The site on this bacterial four-helix bundle protein poses a mixed chemical problem: a helical stretch of mostly nonpolar side chains is bordered by acids and arginines, so a binder has to cover a greasy surface while accommodating charge. The binder here is a 112-residue nanobody. Nothing described was made or assayed; all structures and binding effects are computed.

Target: MNFRKLIVYQKAIELVALLLPMASEVPSGHREVRDQLRRSVLSIPLNIAEGVGKVTVGDRKKFYAIARGSAMECAACVDVLRILIGGDMGRFDGADELLDEVVRMLSTMSR

Starting nanobody: EVQLVESGGGLVQAGGSLRLSCVASGINIDDDVLAWYRQPPGNERDWVATILLETTVYADSVKGRFTVSRDNAKNTLYLQMNSLEPEDTATYYCWDADNEIWGQGTLVTVSS

The two are predicted to dock like this:
């Protein structure tokens, strides 16, 4: 599968590995943010892979744009989590940096 | 029944090494998001490292010293801990995100 060689896909997998544990640390009173983060972070690599599988350039760009939207949702969830759970700012900063890289790449790929 | 069982903890001198194991039963962990956490005495549980497929991510405090890996044939997650410091003293837990289960923990004590 050639999508596994894409840098943006590899970084999306890193996001999953980083953010799913972070979501699990959300207090039960904020389950909605946890669920949104889980859905949006998983959506990123899935939509990248689906885009690579499309035949036309237009279809590929559509799925890359969906992945970009999911990455932006993740960034918003991380902003909320920074307030709700606090703690290690390096972890949140690392997530923000990685999300920014992914959004920039997907912006180029979806044009 | 699905279980995660950690082992390999113990007393070790500062600068030393330990390898922790987390054996899964009742599930196949090949594609799961797996993580190590630790709980220092009197403190909250802290994230240490995560593995998904061949991708690993680490907390800043352990980067370069700890390595997470898995052996799919043994259905086991590992944490290799090198250059141990007294601040690494904690109960170490493994966690499976897909099944939302925790192990019981294994105690690591690092003496100066």
């Amino acid at each position: 599968m050639n999508f596994r060689k894409l840098i943006v896909y590899q970084k999306a997998i890193e996001l999953v590995a980083l953010l799913l544990p972070m979501a699990s640390e959300v207090p039960s009173g904020h389950r909605e943010v946890r669920d949104q983060l889980r859905r949006s972070v998983l959506s990123i690599p899935l939509n990248i892979a689906e885009g690579v599988g499309k035949v036309t350039v237009g279809d590929r760009k559509k799925f890359y744009a969906i992945a970009r939207g999911s990455a932006m949702e993740c960034a918003a969830c991380v902003d909320v989590l920074r307030i709700l759970i606090g703690g290690d700012m390096g972890r949140f900063d690392g997530a923000d940096e990685l999300l920014d890289e992914v959004v920039r790449m997907l912006s180029t790929m979806s044009r | 029944e699905v279980q995660l069982v950690e082992s390999g903890g113990g007393l070790v001198q500062a600068g030393g090494s330990l390898r922790l194991s987390c054996v899964a039963s009742g599930i196949n962990i090949d594609d799961d998001v797996l993580a190590w956490y630790r709980q220092p005495p009197g403190n909250e549980r802290d994230w240490v490292a995560t593995i998904l497929l061949e991708t690993t991510v680490y907390a800043d405090s352990v980067k370069g010293r700890f390595t997470v890996s898995r052996d799919n044939a043994k259905n086991t997650l590992y944490l290799q801990m090198n250059s141990l410091e007294p601040e690494d003293t904690a109960t170490y837990y493994c966690w499976d995100a897909d099944n939302e289960i925790w192990g019981q923990g294994t105690l690591v004590t690092v003496s100066s």

Numbering runs sequentially along each chain, without an antibody scheme. At the start, binder CDR2 lies along target I13 to A17, while binder V33, framework Y37 and W47, and CDR3 W95 gather around target L20 and P21. Binder E100 pairs with target R38. Every mutation is in the binder, and each mutant is compared with the working design, the best so far.

## Mutant 1: W95R

W95R is predicted to weaken the association with the target. The CDR3 tryptophan rests on target L20, P21 and S24, whereas arginine only grazes S24, and binder Y37 loses its hydrogen bond to that serine. Uncovering the nonpolar patch is a plausible cost in this background. W95 stays.

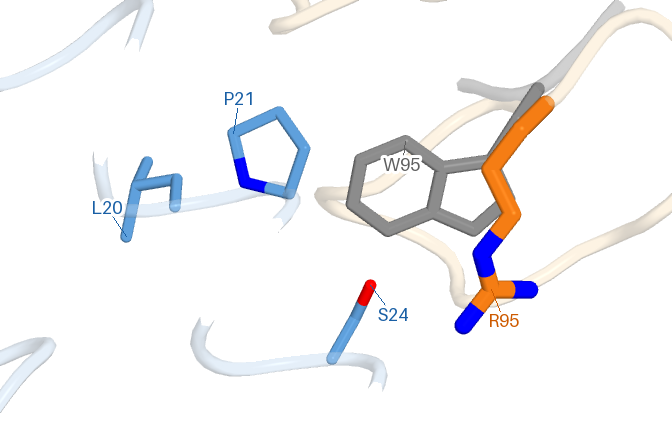
W95R beside target L20, P21 and S24, with the old side chain gray, the new one orange and target residues blue. In every panel, a dashed line is a polar contact in that particular model; the text follows the consensus of the predictions, so the two can differ.

## Mutant 2: D98T

The D98T change helps predicted binding. Neither residue at this CDR3 position touches the target steadily, so the contacts do not explain the gain. T98 enters the working design.

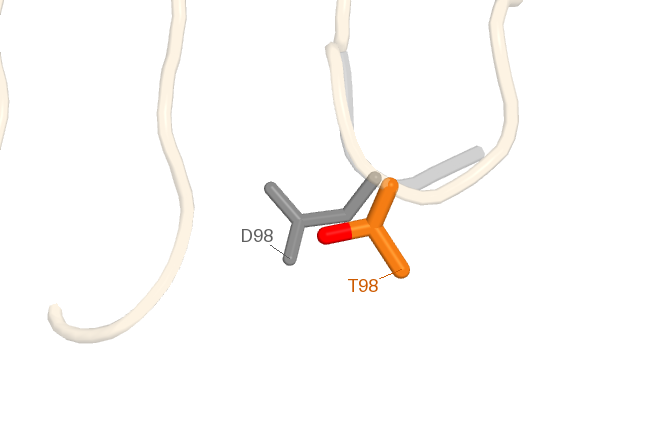
D98T, with no target residue near enough to draw.

## Mutant 3: V33P + T50V + L52I

Modelled binding is badly hurt by V33P + T50V + L52I, and no reliable complex emerges. In the working design, V33 meets target L20, L52 meets I13 and V16, and T50 hydrogen-bonds to the A17 backbone. Valine lacks that hydroxyl and proline constrains CDR1, but no single cause can be assigned. All three are dropped.

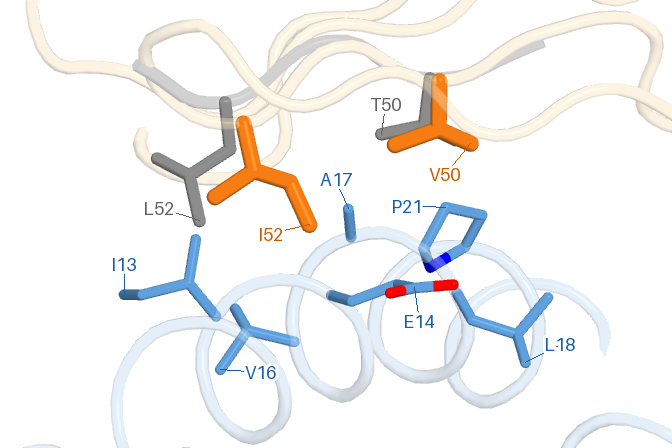
L52I and T50V laid onto the earlier pose, near target I13, V16, A17 and P21.

## Mutant 4: A35K + T50P + L53Q

With A35K + T50P + L53Q, binding drops sharply, per the model, and the binder's placement becomes uncertain. A35 sits at the edge of target P21 and L53 at the edge of I13, both nonpolar surroundings for a long polar side chain. Proline at 50 could also distort its strand. The set is discarded with its effects unseparated.

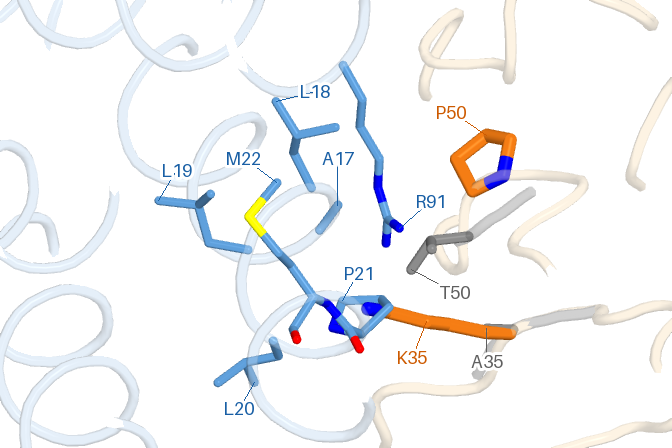
T50P and A35K laid onto the earlier pose, near target A17, L20 and P21.

## Mutant 5: L52F + V57L + W95R

L52F + V57L + W95R yields a binder expected to grip the target more firmly. In CDR2, F52 keeps target I13 and V16 and adds A17, while L57 trades E14 for L18 and holds A17. R95 now hydrogen-bonds to target S24, as binder Y37 ceases to, and binder V33 and A97 settle against P21. Since W95R alone was unfavorable, fuller CDR2 packing may outweigh its cost or help seat the arginine. All three are carried forward.

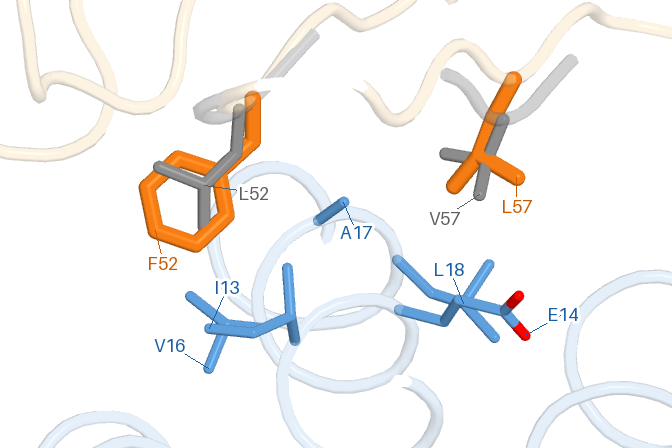
L52F and V57L against target I13, V16, A17 and L18.

## Mutant 6: A97L

A97L produces roughly equivalent predicted binding. Either CDR3 residue lies against target L20 and P21 and makes a backbone hydrogen bond to R38. Elsewhere, binder Y37 and W47 gain contact with P21, but V33 loses it and the bond from Y37 to target E25 disappears. The extra bulk seems only to redistribute contacts, and A97 stays.

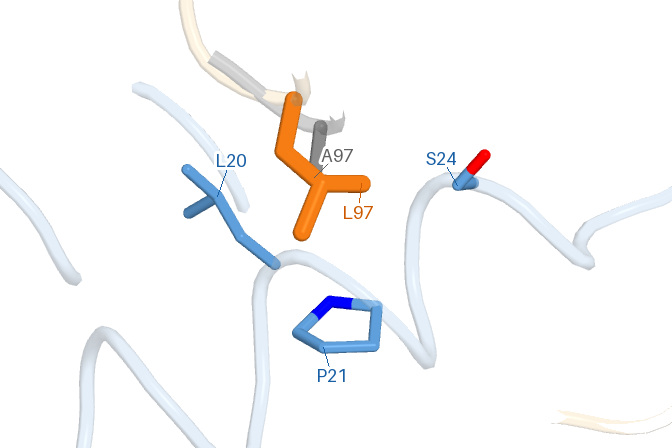
A97L beside target L20, P21 and S24.

## Mutant 7: I29V + T55V + E100R

I29V + T55V + E100R greatly weakens the computed association. Binder position 29 makes no lasting contact, and V55 adds target A17 to the E14 contact of threonine. E100 had formed salt bridges with target R34 and R38; R100 instead puts positive charge next to R34. That reversal is the likeliest cause, though it is not isolated. The set is not kept.

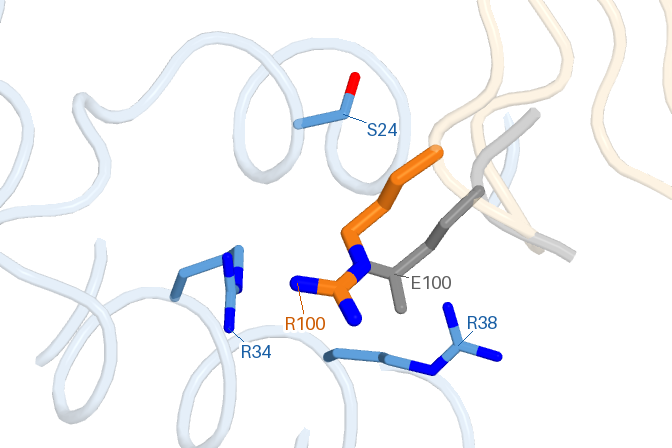
E100R near target S24, R34 and R38.

## Mutant 8: T55V

T55V on its own is predicted to help binding. Replacing a hydroxyl with a methyl preserves the branched shape, and this CDR2 residue now meets target A17 as well as E14, probably a better nonpolar match. The previous loss therefore points to the other two mutations. V55 joins the working design.

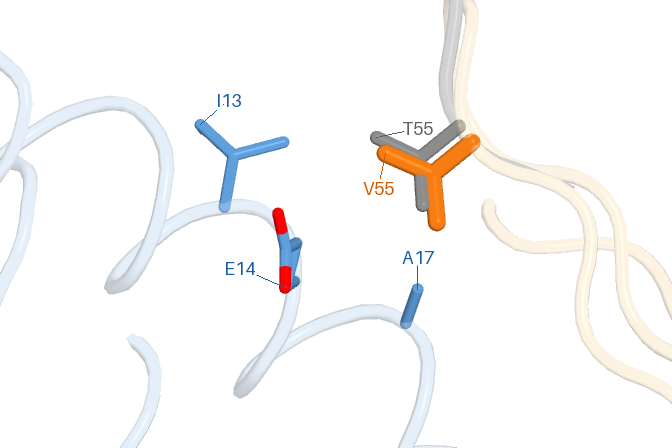
T55V beside target I13, E14 and A17.

## Mutant 9: V33F

Binding in the model is severely hurt by V33F, which gives no dependable pose. The CDR1 valine nestles against target L20 and P21, where an aromatic ring may simply not fit. V33 is retained.

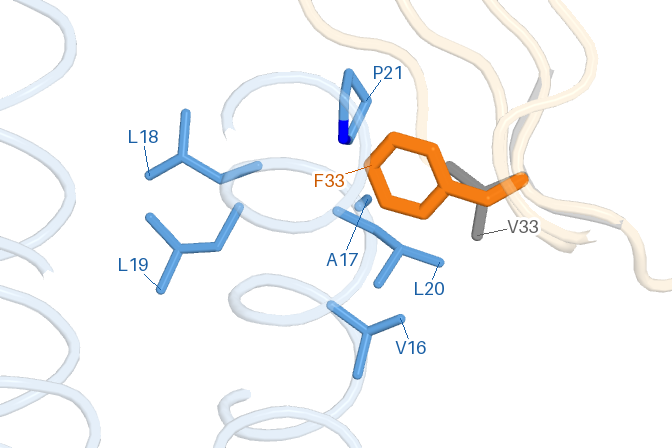
V33F laid onto the earlier pose, near target A17, L20 and P21.

## Mutant 10: D30G + R95W + E100I

For D30G + R95W + E100I, predicted binding falls steeply. Position 30 has no steady target contact. The restored tryptophan touches target S24 without arginine's hydrogen bond and does not recover its earlier hold on L20 and P21. I100 still leans on target R38 but cannot form the salt bridge with R34. Either polar loss could matter, and none of the mutations is kept.

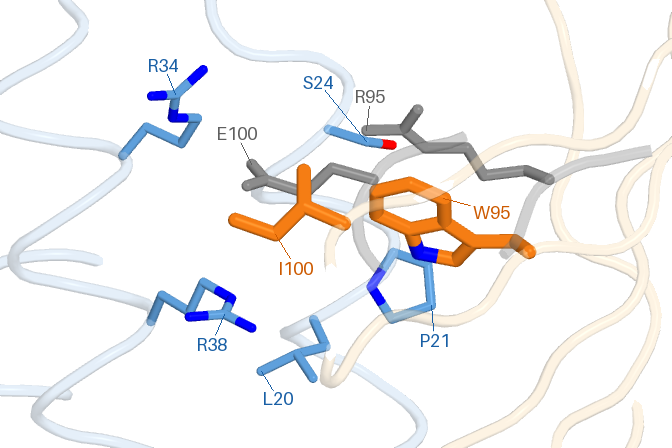
E100I and R95W near target L20, P21, S24, R34 and R38.

## Mutant 11: L57V

L57V gives a binder modelled to hold the target less firmly. The shorter side chain keeps target A17 but no longer reaches L18, and binder V55 shifts from A17 to I13. A regained hydrogen bond from binder T50 to the A17 backbone does not compensate. Leucine's reach appears useful, so L57 stays.

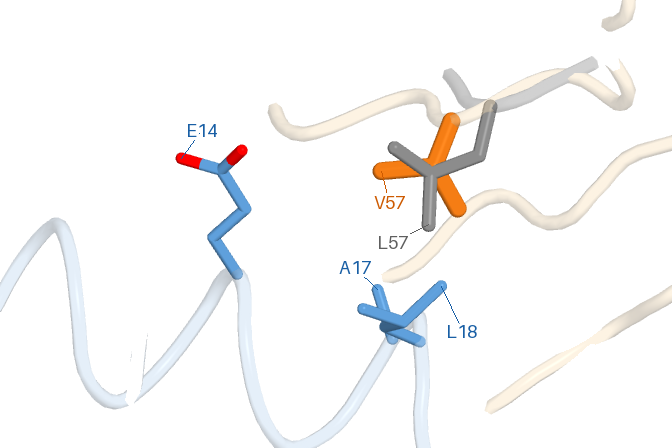
L57V beside target E14, A17 and L18.

## Mutant 12: V33I

V33I produces much looser predicted binding, with no convincing placement on the target. Isoleucine adds only one carbon to valine, which suggests very little spare room against target L20 and P21. V33 stays.

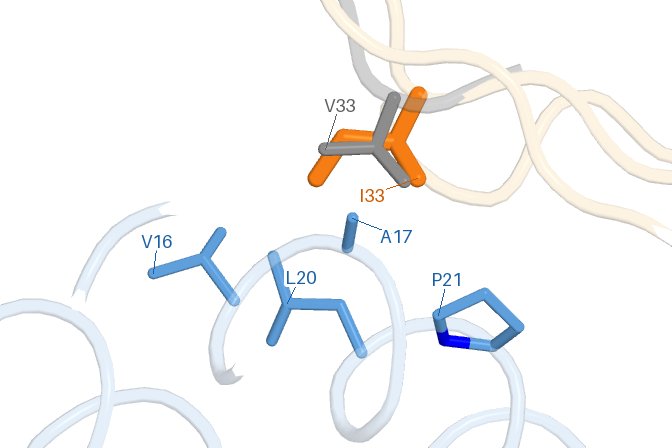
V33I laid onto the earlier pose, near target V16, A17, L20 and P21.

## Mutant 13: F52L

F52L weakens the modelled association. Leucine meets the same target residues, I13, V16 and A17, but binder L53 loses I13 and V55 loses A17. The ring may help position its CDR2 neighbors as well as cover the helix. F52 is kept.

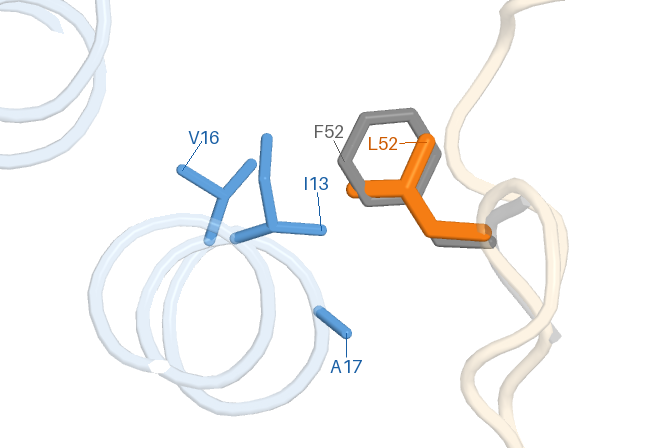
F52L against target I13, V16 and A17.

## Mutant 14: F52Y + L57V + R95K

The F52Y + L57V + R95K change hurts computed binding. Y52 preserves the ring's contacts, and K95 still hydrogen-bonds to target S24. V57 loses target L18, with the same shifts at binder T50 and V55 seen for L57V alone. That mutation could account for the decline, leaving tyrosine and lysine unresolved. The working design is unchanged.

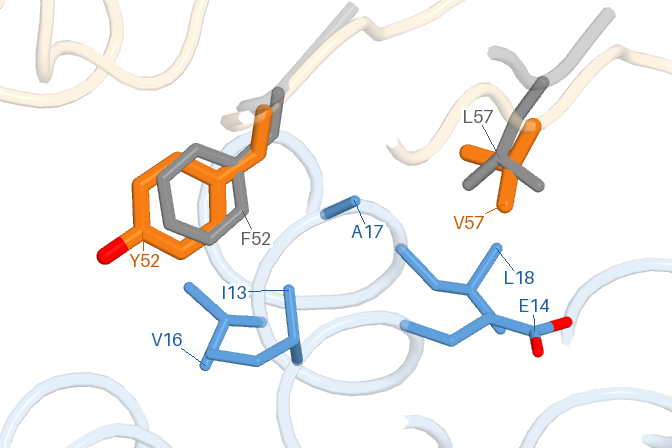
F52Y and L57V along target I13, V16, A17 and L18.

## Mutant 15: V55A

V55A is predicted to hurt binding greatly. Valine sits against target E14 and A17, while alanine scarcely reaches either. The two missing methyl groups probably leave a gap along the helix. V55 stays.

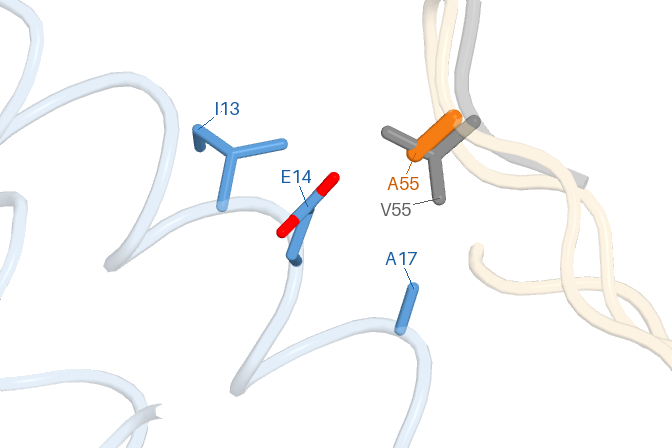
V55A beside target I13, E14 and A17.

## Mutant 16: A35L + T50I + F52I

With A35L + T50I + F52I, binding collapses, per the model, and no trustworthy pose remains. A35 and T50 both contact target P21, so enlarging them may crowd it, while I52 removes the ring from I13, V16 and A17. The contributions cannot be separated, and the set is dropped.

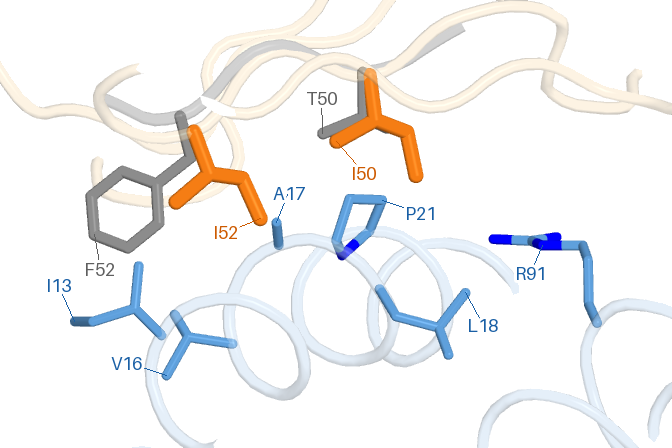
F52I and T50I laid onto the earlier pose, near target I13, V16, A17 and P21.

## Mutant 17: V55M

V55M yields a binder with a weaker expected grip. Methionine keeps target E14 but exchanges A17 for I13. Binder A35, T50 and L53 lose their packing on target P21, A17 and I13, respectively, suggesting that the longer chain unsettles the fit. V55 is retained.

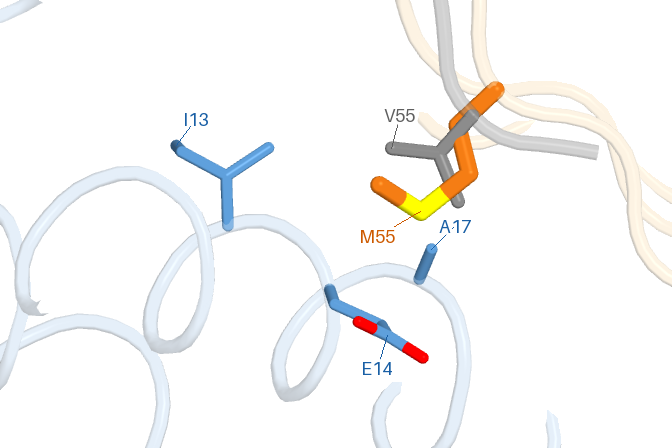
V55M beside target I13, E14 and A17.

## Mutant 18: F52M

F52M produces far looser binding in the prediction. Methionine touches target I13 and V16 but misses A17, as binder V55 now does too. A flexible chain seems a poor substitute for the flat ring, and F52 stays.

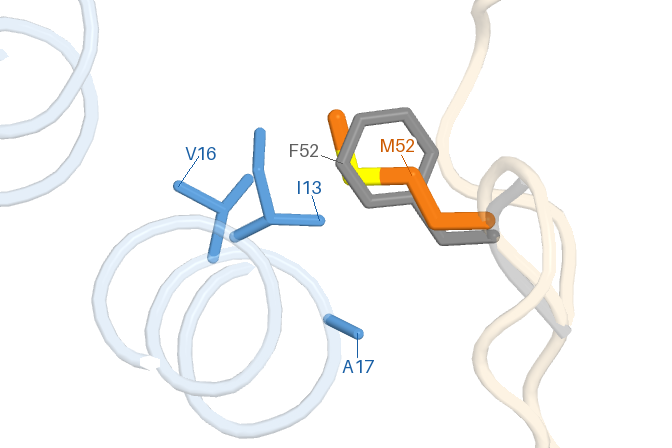
F52M against target I13, V16 and A17.

## What the target favors

The best design overall is mutant 8, carrying L52F + T55V + V57L + W95R + D98T, and its predicted binding is far better than that of the start.

Final nanobody: EVQLVESGGGLVQAGGSLRLSCVASGINIDDDVLAWYRQPPGNERDWVATIFLEVTLYADSVKGRFTVSRDNAKNTLYLQMNSLEPEDTATYYCRDATNEIWGQGTLVTVSS

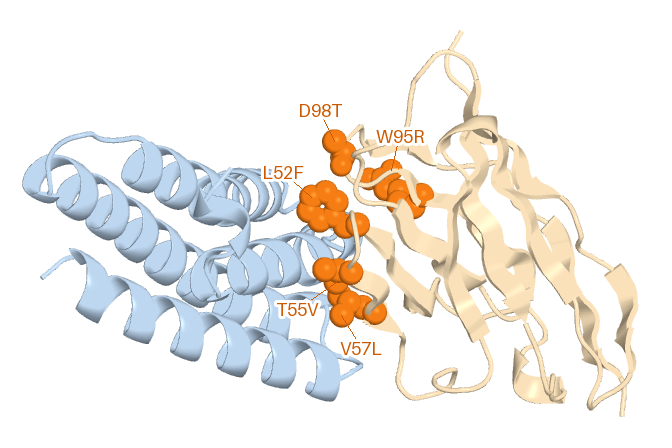
The final complex, with the target pale blue, the binder pale orange and side chains that differ from the start as orange spheres.

The predictions favor closely sized nonpolar side chains in CDR2: phenylalanine at 52 over target I13, V16 and A17, valine at 55 against E14 and A17, and leucine at 57 reaching L18. Every isolated replacement of these that loosens modelled binding also disturbs V55's contact with target A17. Around target L20 and P21, they favor a compact valine at binder 33, and extra bulk at 97 adds nothing. A35 and T50 are best left small, though they were changed only in combination.

At the polar edge, the favored arrangement has binder Y37 hydrogen-bonded to target E25 and the P21 backbone, R95 bonded to S24, the backbone at 97 and 98 bonded to R38, and an acid at 100 facing R34. Arginine at 95 is supported only alongside the larger CDR2 residues, and threonine is preferred to aspartate at 98 without a clear reason. The predictions argue against enlarging 33, giving 52 an aliphatic or methionine side chain, shrinking or lengthening 55, shortening 57 and, less certainly, removing the negative charge at 100.